# Side-chain replacements in a minibinder against UPF0102 protein FGL98_13345

The target was UPF0102 protein FGL98_13345.

Target sequence: MTDVSPPAAKEPGAERRRADPRHDLGRRGEETAARYLQSRGLVLIDRNWRCREGEIDIVALDEGADTLVVVEVKTRTSTRFGTPVEAVTPVKAARLRRLASCWLRDHPLGVARVRIDVIGVLAPRGGRPQITHISDVTS

Starting minibinder sequence: MTKEEAKKKLDDIQRDSKIAYYNLMKAIIRKVEAKGGGDAEEKIKEIKDTIQALQDGVDAAYDKLMAIIKAL

This is the structural model for those sequences.
Amino acid sequence: MTDVSPPAAKEPGAERRRADPRHDLGRRGEETAARYLQSRGLVLIDRNWRCREGEIDIVALDEGADTLVVVEVKTRTSTRFGTPVEAVTPVKAARLRRLASCWLRDHPLGVARVRIDVIGVLAPRGGRPQITHISDVTS
Amino acid sequence: MTKEEAKKKLDDIQRDSKIAYYNLMKAIIRKVEAKGGGDAEEKIKEIKDTIQALQDGVDAAYDKLMAIIKAL
Repeated sequence: MTDVSPPAAKEPGAERRRADPRHDLGRRGEETAARYLQSRGLVLIDRNWRCREGEIDIVALDEGADTLVVVEVKTRTSTRFGTPVEAVTPVKAARLRRLASCWLRDHPLGVARVRIDVIGVLAPRGGRPQITHISDVTS
Repeated sequence: MTKEEAKKKLDDIQRDSKIAYYNLMKAIIRKVEAKGGGDAEEKIKEIKDTIQALQDGVDAAYDKLMAIIKAL
């Protein structure tokens, strides 16, 4: 499991605004996932995109594979369970692929493939976050 | 233009710029591949590196401008 430390100076707006703890946790989890994906060589294209059918947390591009990567981010602080990131069911995968198609209709990006990834961020209080990356959950 | 409208426009510009650069990169690489030649691989690497620098620049500009907008 890779400890995702972002390259220095990649965080926009290094100053932190005070926020509701619930919003702050989700924001930090998504930022952790984003930095991890960049460290793996992906180009982040869009975040928190919404349509009538749902939301995509992160849209990324694997340029070397000519692949759009739709990323679901799940952030937890719990030490109650050693619960791994749940695998995406076929129904959920189909929904995510439909969301990807909706995104591509709105944004003409020339890619050969679409892939669904899941990133689990375990961010315990006072500890380093842990990343679990499940690539290509629809294969 | 409101603060929220400015954030939305900046988000759209960041996304649309990256899409345009990737599409352009692929188009140029395809032309280099079709022409061929002993230096094709070196040219393709240069194209990829140049596009990566442009995309990094989009992100850097986004970060600076978004920070300014949010502080308003």

All structures were modelled, and every effect on binding is a computed estimate that has not been tested experimentally.

## 1. Q55E/K70R

The predicted effect of Q55E/K70R, both in binder helix 2, was positive, and the pair was carried forward. Like the glutamine before it, E55 rested against target V43, though it brought a negative charge near target E63. Position 70 made no lasting target contact with either side chain, so the contacts did not explain the gain.

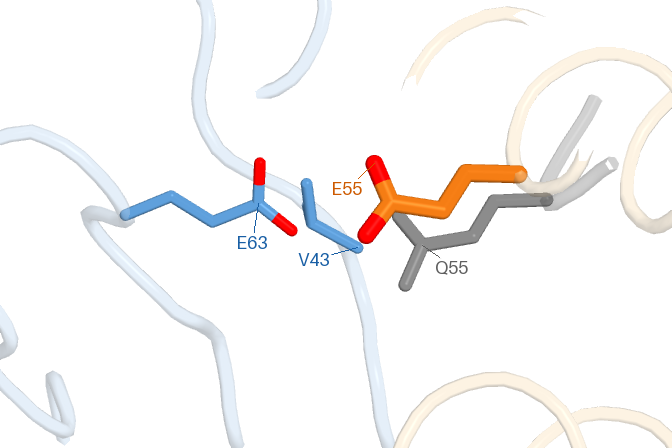
Q55E beside target V43 and E63, with the old side chain gray, the new one orange and target residues blue. Each close-up shows one of several predicted models, with close polar atoms joined by dashes; the text goes by what most predictions agree on, which may be fewer bonds.

## 2. D11N

Adding D11N in helix 1 gave a design expected to be a stronger binder, and it became the best design so far. D11 had no stable partner, whereas N11 hydrogen-bonded to target D46. A neutral amide can donate a hydrogen bond to a carboxylate that would repel aspartate, which probably explained the benefit.

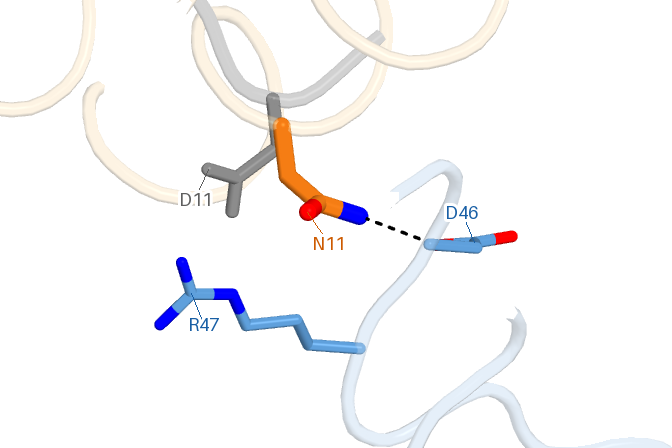
D11N with target D46 and R47.

## 3. Q14H/A34E

Q14H/A34E, in helix 1, had a negative predicted effect and was dropped. Histidine, like glutamine, only grazed target L44 and I45, and position 34 stayed out of contact. Elsewhere, binder N11 lost its hydrogen bond to target D46, and binder D63 its salt bridge to target R35.

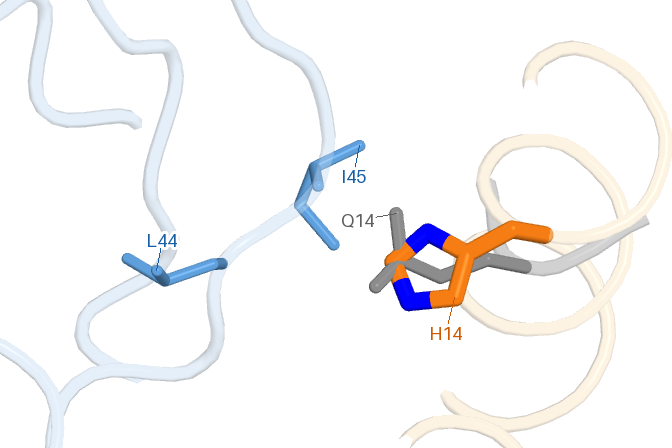
Q14H near target L44 and I45.

## 4. Q14H

With Q14H alone, the design was expected to be a weaker binder than the best design so far. H14 merely brushed target L44, and the bond from binder N11 to target D46 disappeared again. The ring may have disturbed its neighbour one helical turn away while offering little itself.

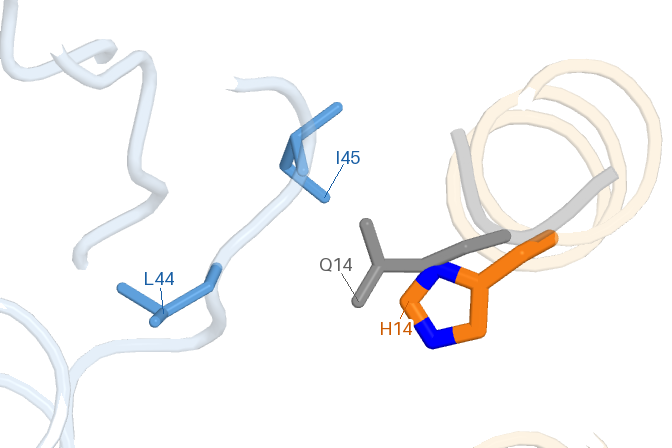
The single replacement Q14H with target L44 and I45.

## 5. K18R/Y62E

For K18R/Y62E, one replacement in each helix, the predicted effect was strongly negative. R18 preserved lysine's packing against target V43 and I45 and its hydrogen bond to the L44 backbone. E62 gave up tyrosine's contact with target R47, and binder N11, Y22 and D63 lost polar contacts. Either replacement could have been responsible.

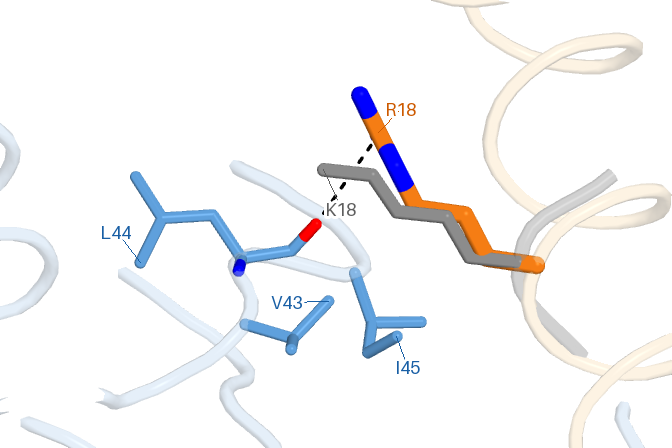
K18R against target V43, L44 and I45.

## 6. K18R

K18R by itself was expected to make a much weaker binder. Arginine again reproduced lysine's contacts with the target strand, but binder N11, E55 and D63 lost their contacts with target D46, V43 and R35, respectively. The broader guanidinium group may have fitted locally at the expense of the surrounding interface.

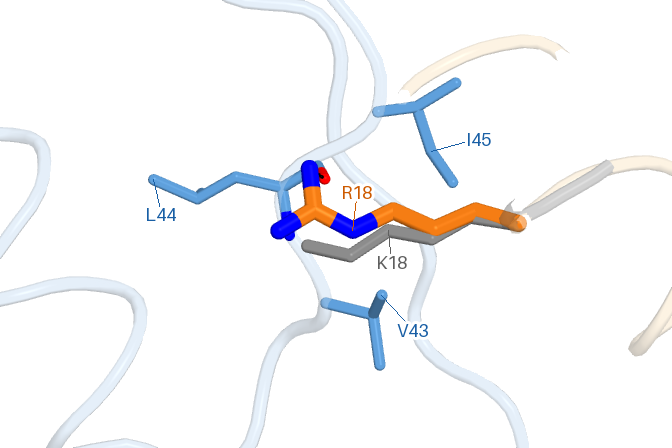
The single replacement K18R with target V43, L44 and I45.

## 7. N11D/K18R/E55Q

N11D/K18R/E55Q, which included two reversions to the starting sequence, had a negative predicted effect. D11 lost the hydrogen bond to target D46, neither R18 nor Q55 packed against target V43, and binder R15 lost contacts with target W103 and H107. The contacts did not explain why the penalty was milder than for K18R alone.

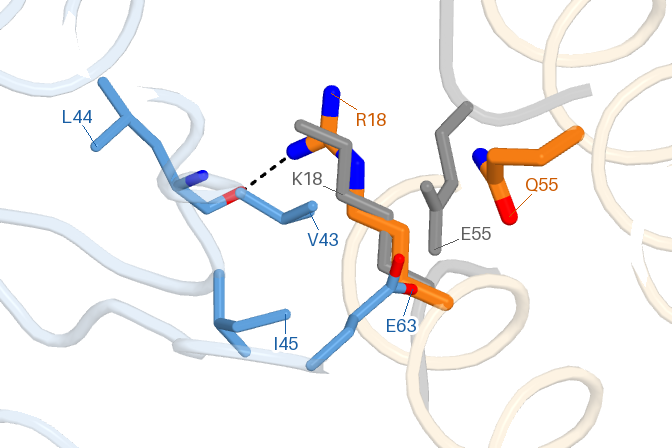
K18R and E55Q with target V43, L44, I45 and E63.

## 8. N11R/R15F

The helix 1 pair N11R/R15F was expected to give a far weaker binder, and no reliable binding arrangement emerged. In the best design so far, N11 hydrogen-bonded to target D46, while R15 formed a salt bridge with it and lay against target I45, W103 and H107. Phenylalanine could supply neither that charge nor arginine's hydrogen bond to H107, although N11R may also have contributed.

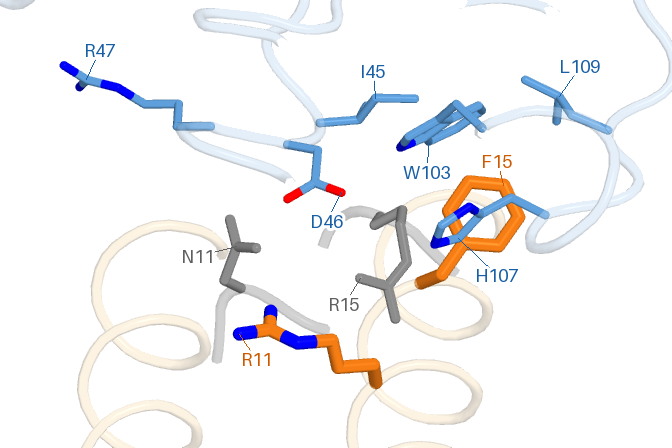
N11R and R15F with target residues including I45, D46, W103 and H107.

## 9. R15M

The predicted effect of R15M was strongly negative, and the binder could not be placed with confidence. Methionine is long and flexible like arginine but lacks its charged, hydrogen-bonding tip. Nonpolar packing alone apparently could not replace the polar contacts with target D46 and H107.

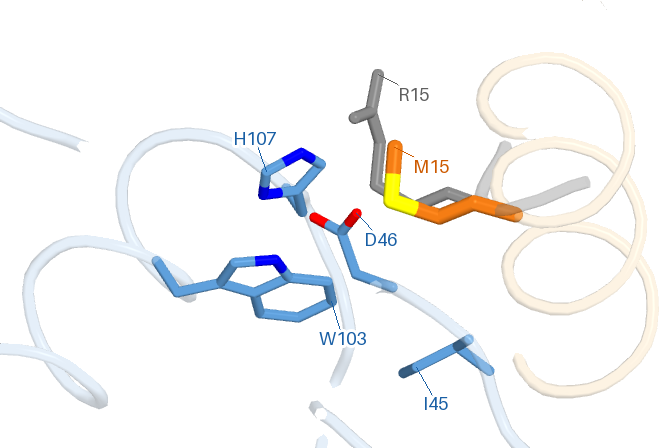
R15M with target I45, D46, W103 and H107.

## 10. R15V

R15V was also expected to produce a much weaker binder, again with an uncertain position on the target. Short, branched valine has neither arginine's reach nor its charge, and suits helices less well. Together, the replacements at this position suggested that R15 anchored the interface.

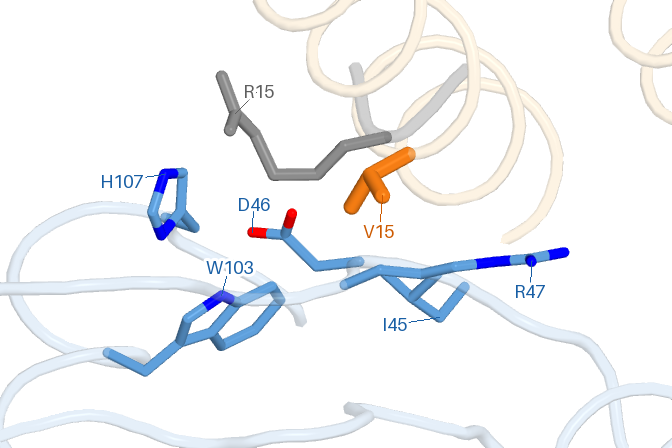
R15V laid onto the earlier design's pose, with target I45, D46, R47, W103 and H107.

## 11. E55Q

The reversion E55Q in helix 2 had a large negative predicted effect. Glutamine no longer packed against target V43 and only skimmed target E63, while binder N11 and Y22 lost hydrogen bonds. Removing an apparent charge repulsion therefore did not help. Glutamate may have supported the overall seating of the binder, though how was unclear.

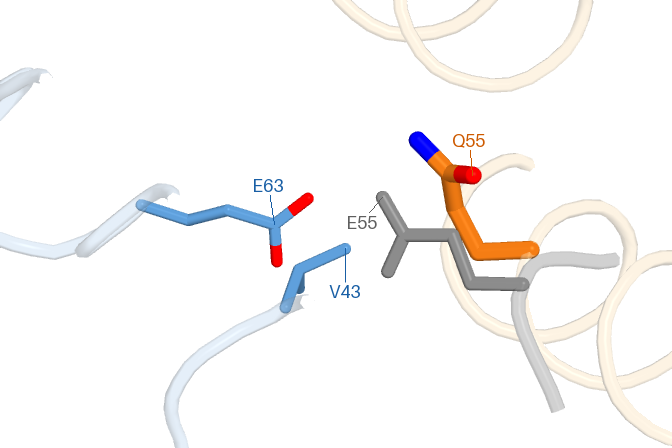
E55Q beside target V43 and E63.

## 12. I19L/D59E/D63L

With I19L/D59E/D63L, spanning both helices, the design was expected to be a much weaker binder. L19 kept isoleucine's contacts with target W103, H107 and L109 and added I45. However, E59 found no steady partner, L63 lost the salt bridge to target R35, and the binder shifted, losing contacts at N11 and E55. No single replacement could be blamed.

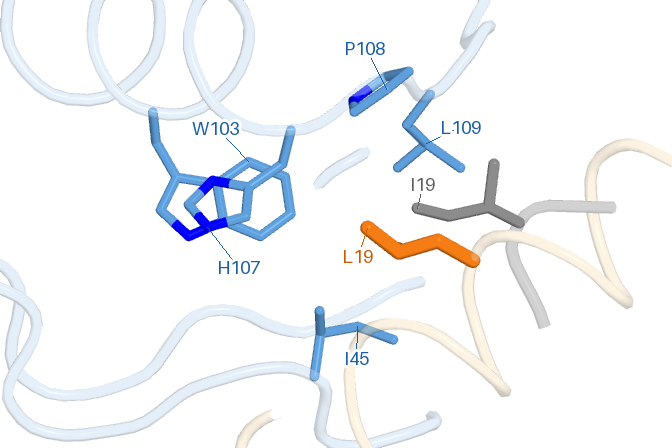
I19L among target I45, W103, H107, P108 and L109.

## 13. K26Y

K26Y in helix 1 carried a strongly negative predicted effect. Lysine had formed a salt bridge with target D66 and a hydrogen bond to the G110 backbone, whereas tyrosine only brushed target E63. Binder N11, I19 and Y22 also lost contacts. A neutral ring seemed a poor substitute for an amine linking two target loops.

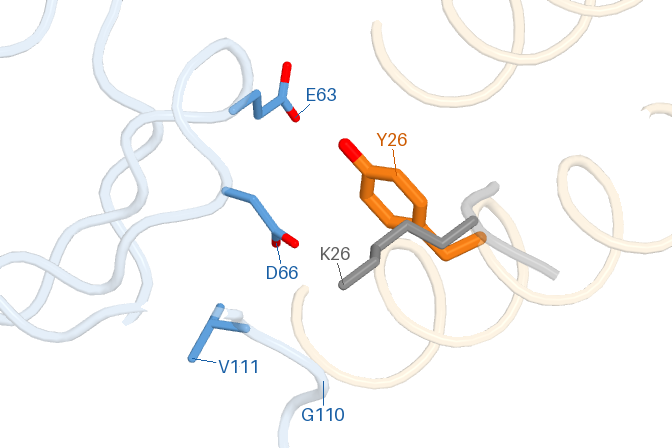
K26Y with target E63, D66, G110 and V111.

## 14. Q14H/K18R/A67S

The Q14H/K18R/A67S design was expected to be a weaker binder. R18 gained a salt bridge with target E63 but surrendered the I45 packing and the L44 backbone hydrogen bond. H14 remained marginal, and S67 in helix 2 had no stable target contact. The new charge pair apparently did not offset the losses, which extended to binder N11, E55 and D63.

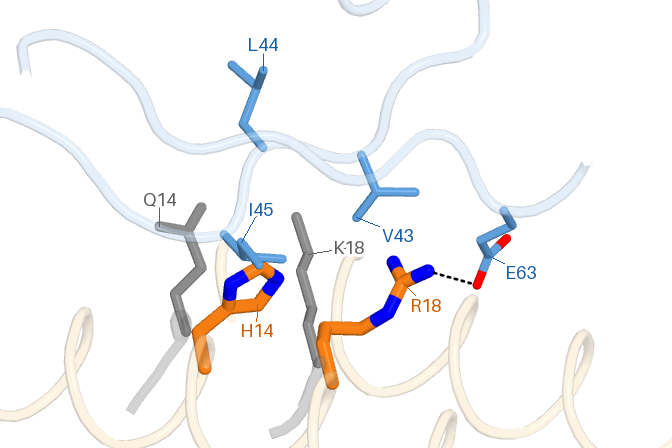
Q14H and K18R with target V43, L44, I45 and E63.

## 15. K26N

For K26N, the predicted effect was large and negative. The shorter, neutral asparagine scarcely reached target D66 and G110, and binder Y22 and D63 also lost polar contacts. Taken with K26Y, this suggested that the site needed lysine's combination of reach and positive charge.

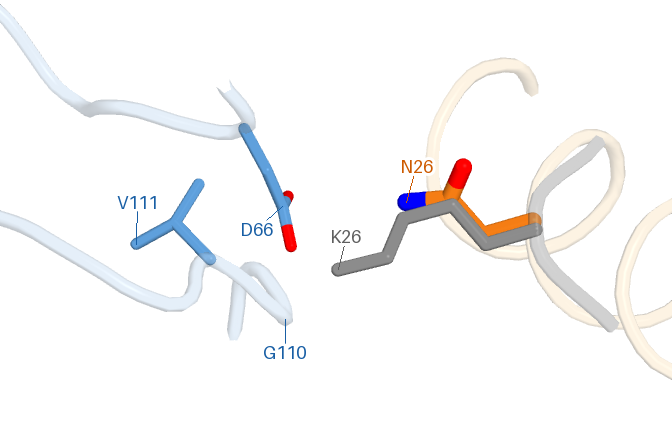
K26N near target D66, G110 and V111.

## 16. D63K

D63K in helix 2 left predicted binding about unchanged and was not kept. The salt bridge to target R35 vanished, and lysine made no lasting contact in its place. That bridge thus appeared dispensable, and its loss probably did not account for the earlier setbacks.

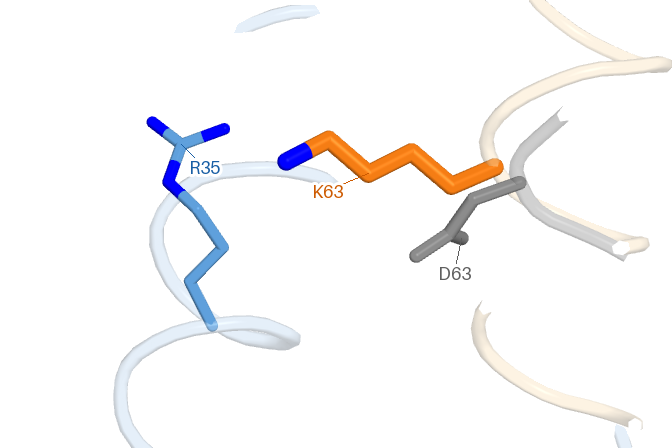
D63K with target R35.

## 17. I19A/N23D/K26L

I19A/N23D/K26L, all in helix 1, was expected to yield a far weaker binder, and its placement was unreliable. Alanine trimmed the side chain that had met target W103, H107 and L109. Aspartate lacked the amide with which N23 had bonded to the backbone of target P108 and G110, and leucine could not pair with target D66. Any of these could have mattered.

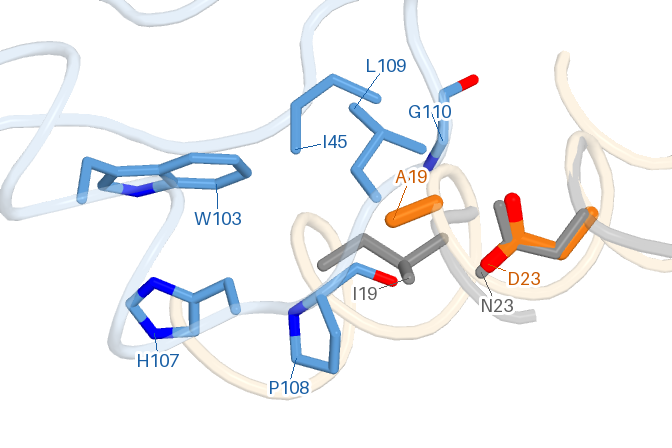
I19A and N23D laid onto the earlier design's pose, with target I45, W103 and H107 through G110.

## 18. Q52R/D59E/A71M

The predicted effect of Q52R/D59E/A71M in helix 2 was positive, and it replaced design 2 as the best design so far. Unlike Q52, R52 reached the target, hydrogen-bonding to the G41 backbone and lying against V43. D59 had only grazed target Q38, but E59 packed against it, hydrogen-bonded to it and formed a salt bridge with target R35. M71 made no steady contact, while binder Q14 and I19 gained contacts with target I45.

The longer side chains plausibly closed a gap to the target, but none was tested alone, and E59 had made no such contacts in design 12.

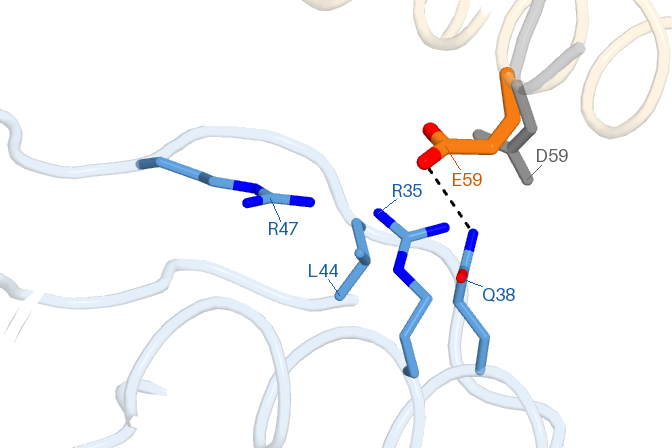
D59E with target R35, Q38, L44 and R47.

## 19. K18E/I19G/E59F

With K18E/I19G/E59F, the design was expected to be a much weaker binder than design 18. E18 kept its packing but lost the hydrogen bond to the target L44 backbone. G19 gave up nearly all of isoleucine's contacts and may have loosened helix 1. F59 traded polar bonds for packing against target R35, Q38 and L44. New hydrogen bonds from binder N11, R15 and D56 apparently did not compensate.

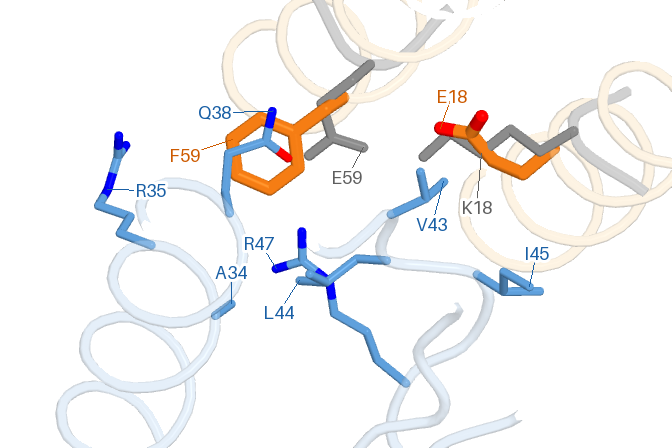
K18E and E59F with target residues including R35, Q38, V43, L44 and I45.

## The resulting binder

Design 18 was the best overall, carrying D11N/Q52R/Q55E/D59E/K70R/A71M. It was expected to be a much stronger binder than the starting design, and its interface was predicted with confidence.

Final sequence: MTKEEAKKKLNDIQRDSKIAYYNLMKAIIRKVEAKGGGDAEEKIKEIKDTIRALEDGVEAAYDKLMAIIRML

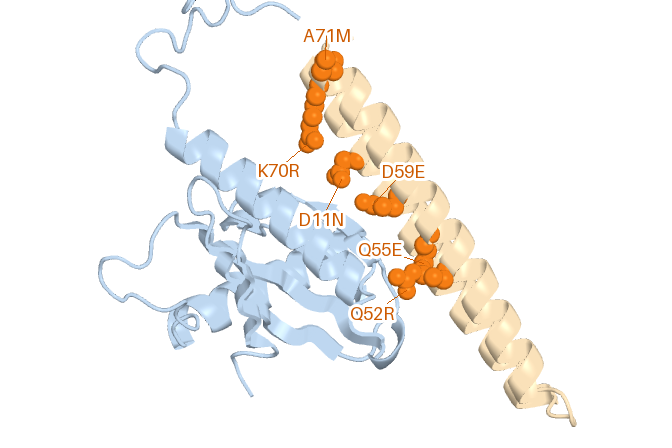
The whole final complex, with the target pale blue, the binder pale orange and the side chains that differ from the start as orange spheres.

## What this target wants from a binder

The predictions favored an interface carried mainly by binder helix 1. Arginine at 15 paired with target D46 while packing against I45, W103 and H107, and asparagine at 11 gave D46 another partner. Lysine suited position 18, along the target strand from V43 to I45, and position 26, between target D66 and G110. Binder I19 and Y22 covered the nonpolar surface around target L109, and the amide of binder N23 bonded to the nearby loop backbone, although none of these three was varied alone.

On helix 2, the predictions favored glutamate over glutamine at 55 and, as part of a joint change, long charged side chains at 52 and 59: arginine toward target G41 and glutamate toward target R35 and Q38. Position 63 tolerated charge reversal.

The choices to avoid, by these predictions, were nonpolar residues at binder position 15, neutral ones at 26, aspartate at 11, histidine at 14 and even the conservative arginine at 18. Shrinking I19 also looked unfavorable, though it was only tried alongside other replacements.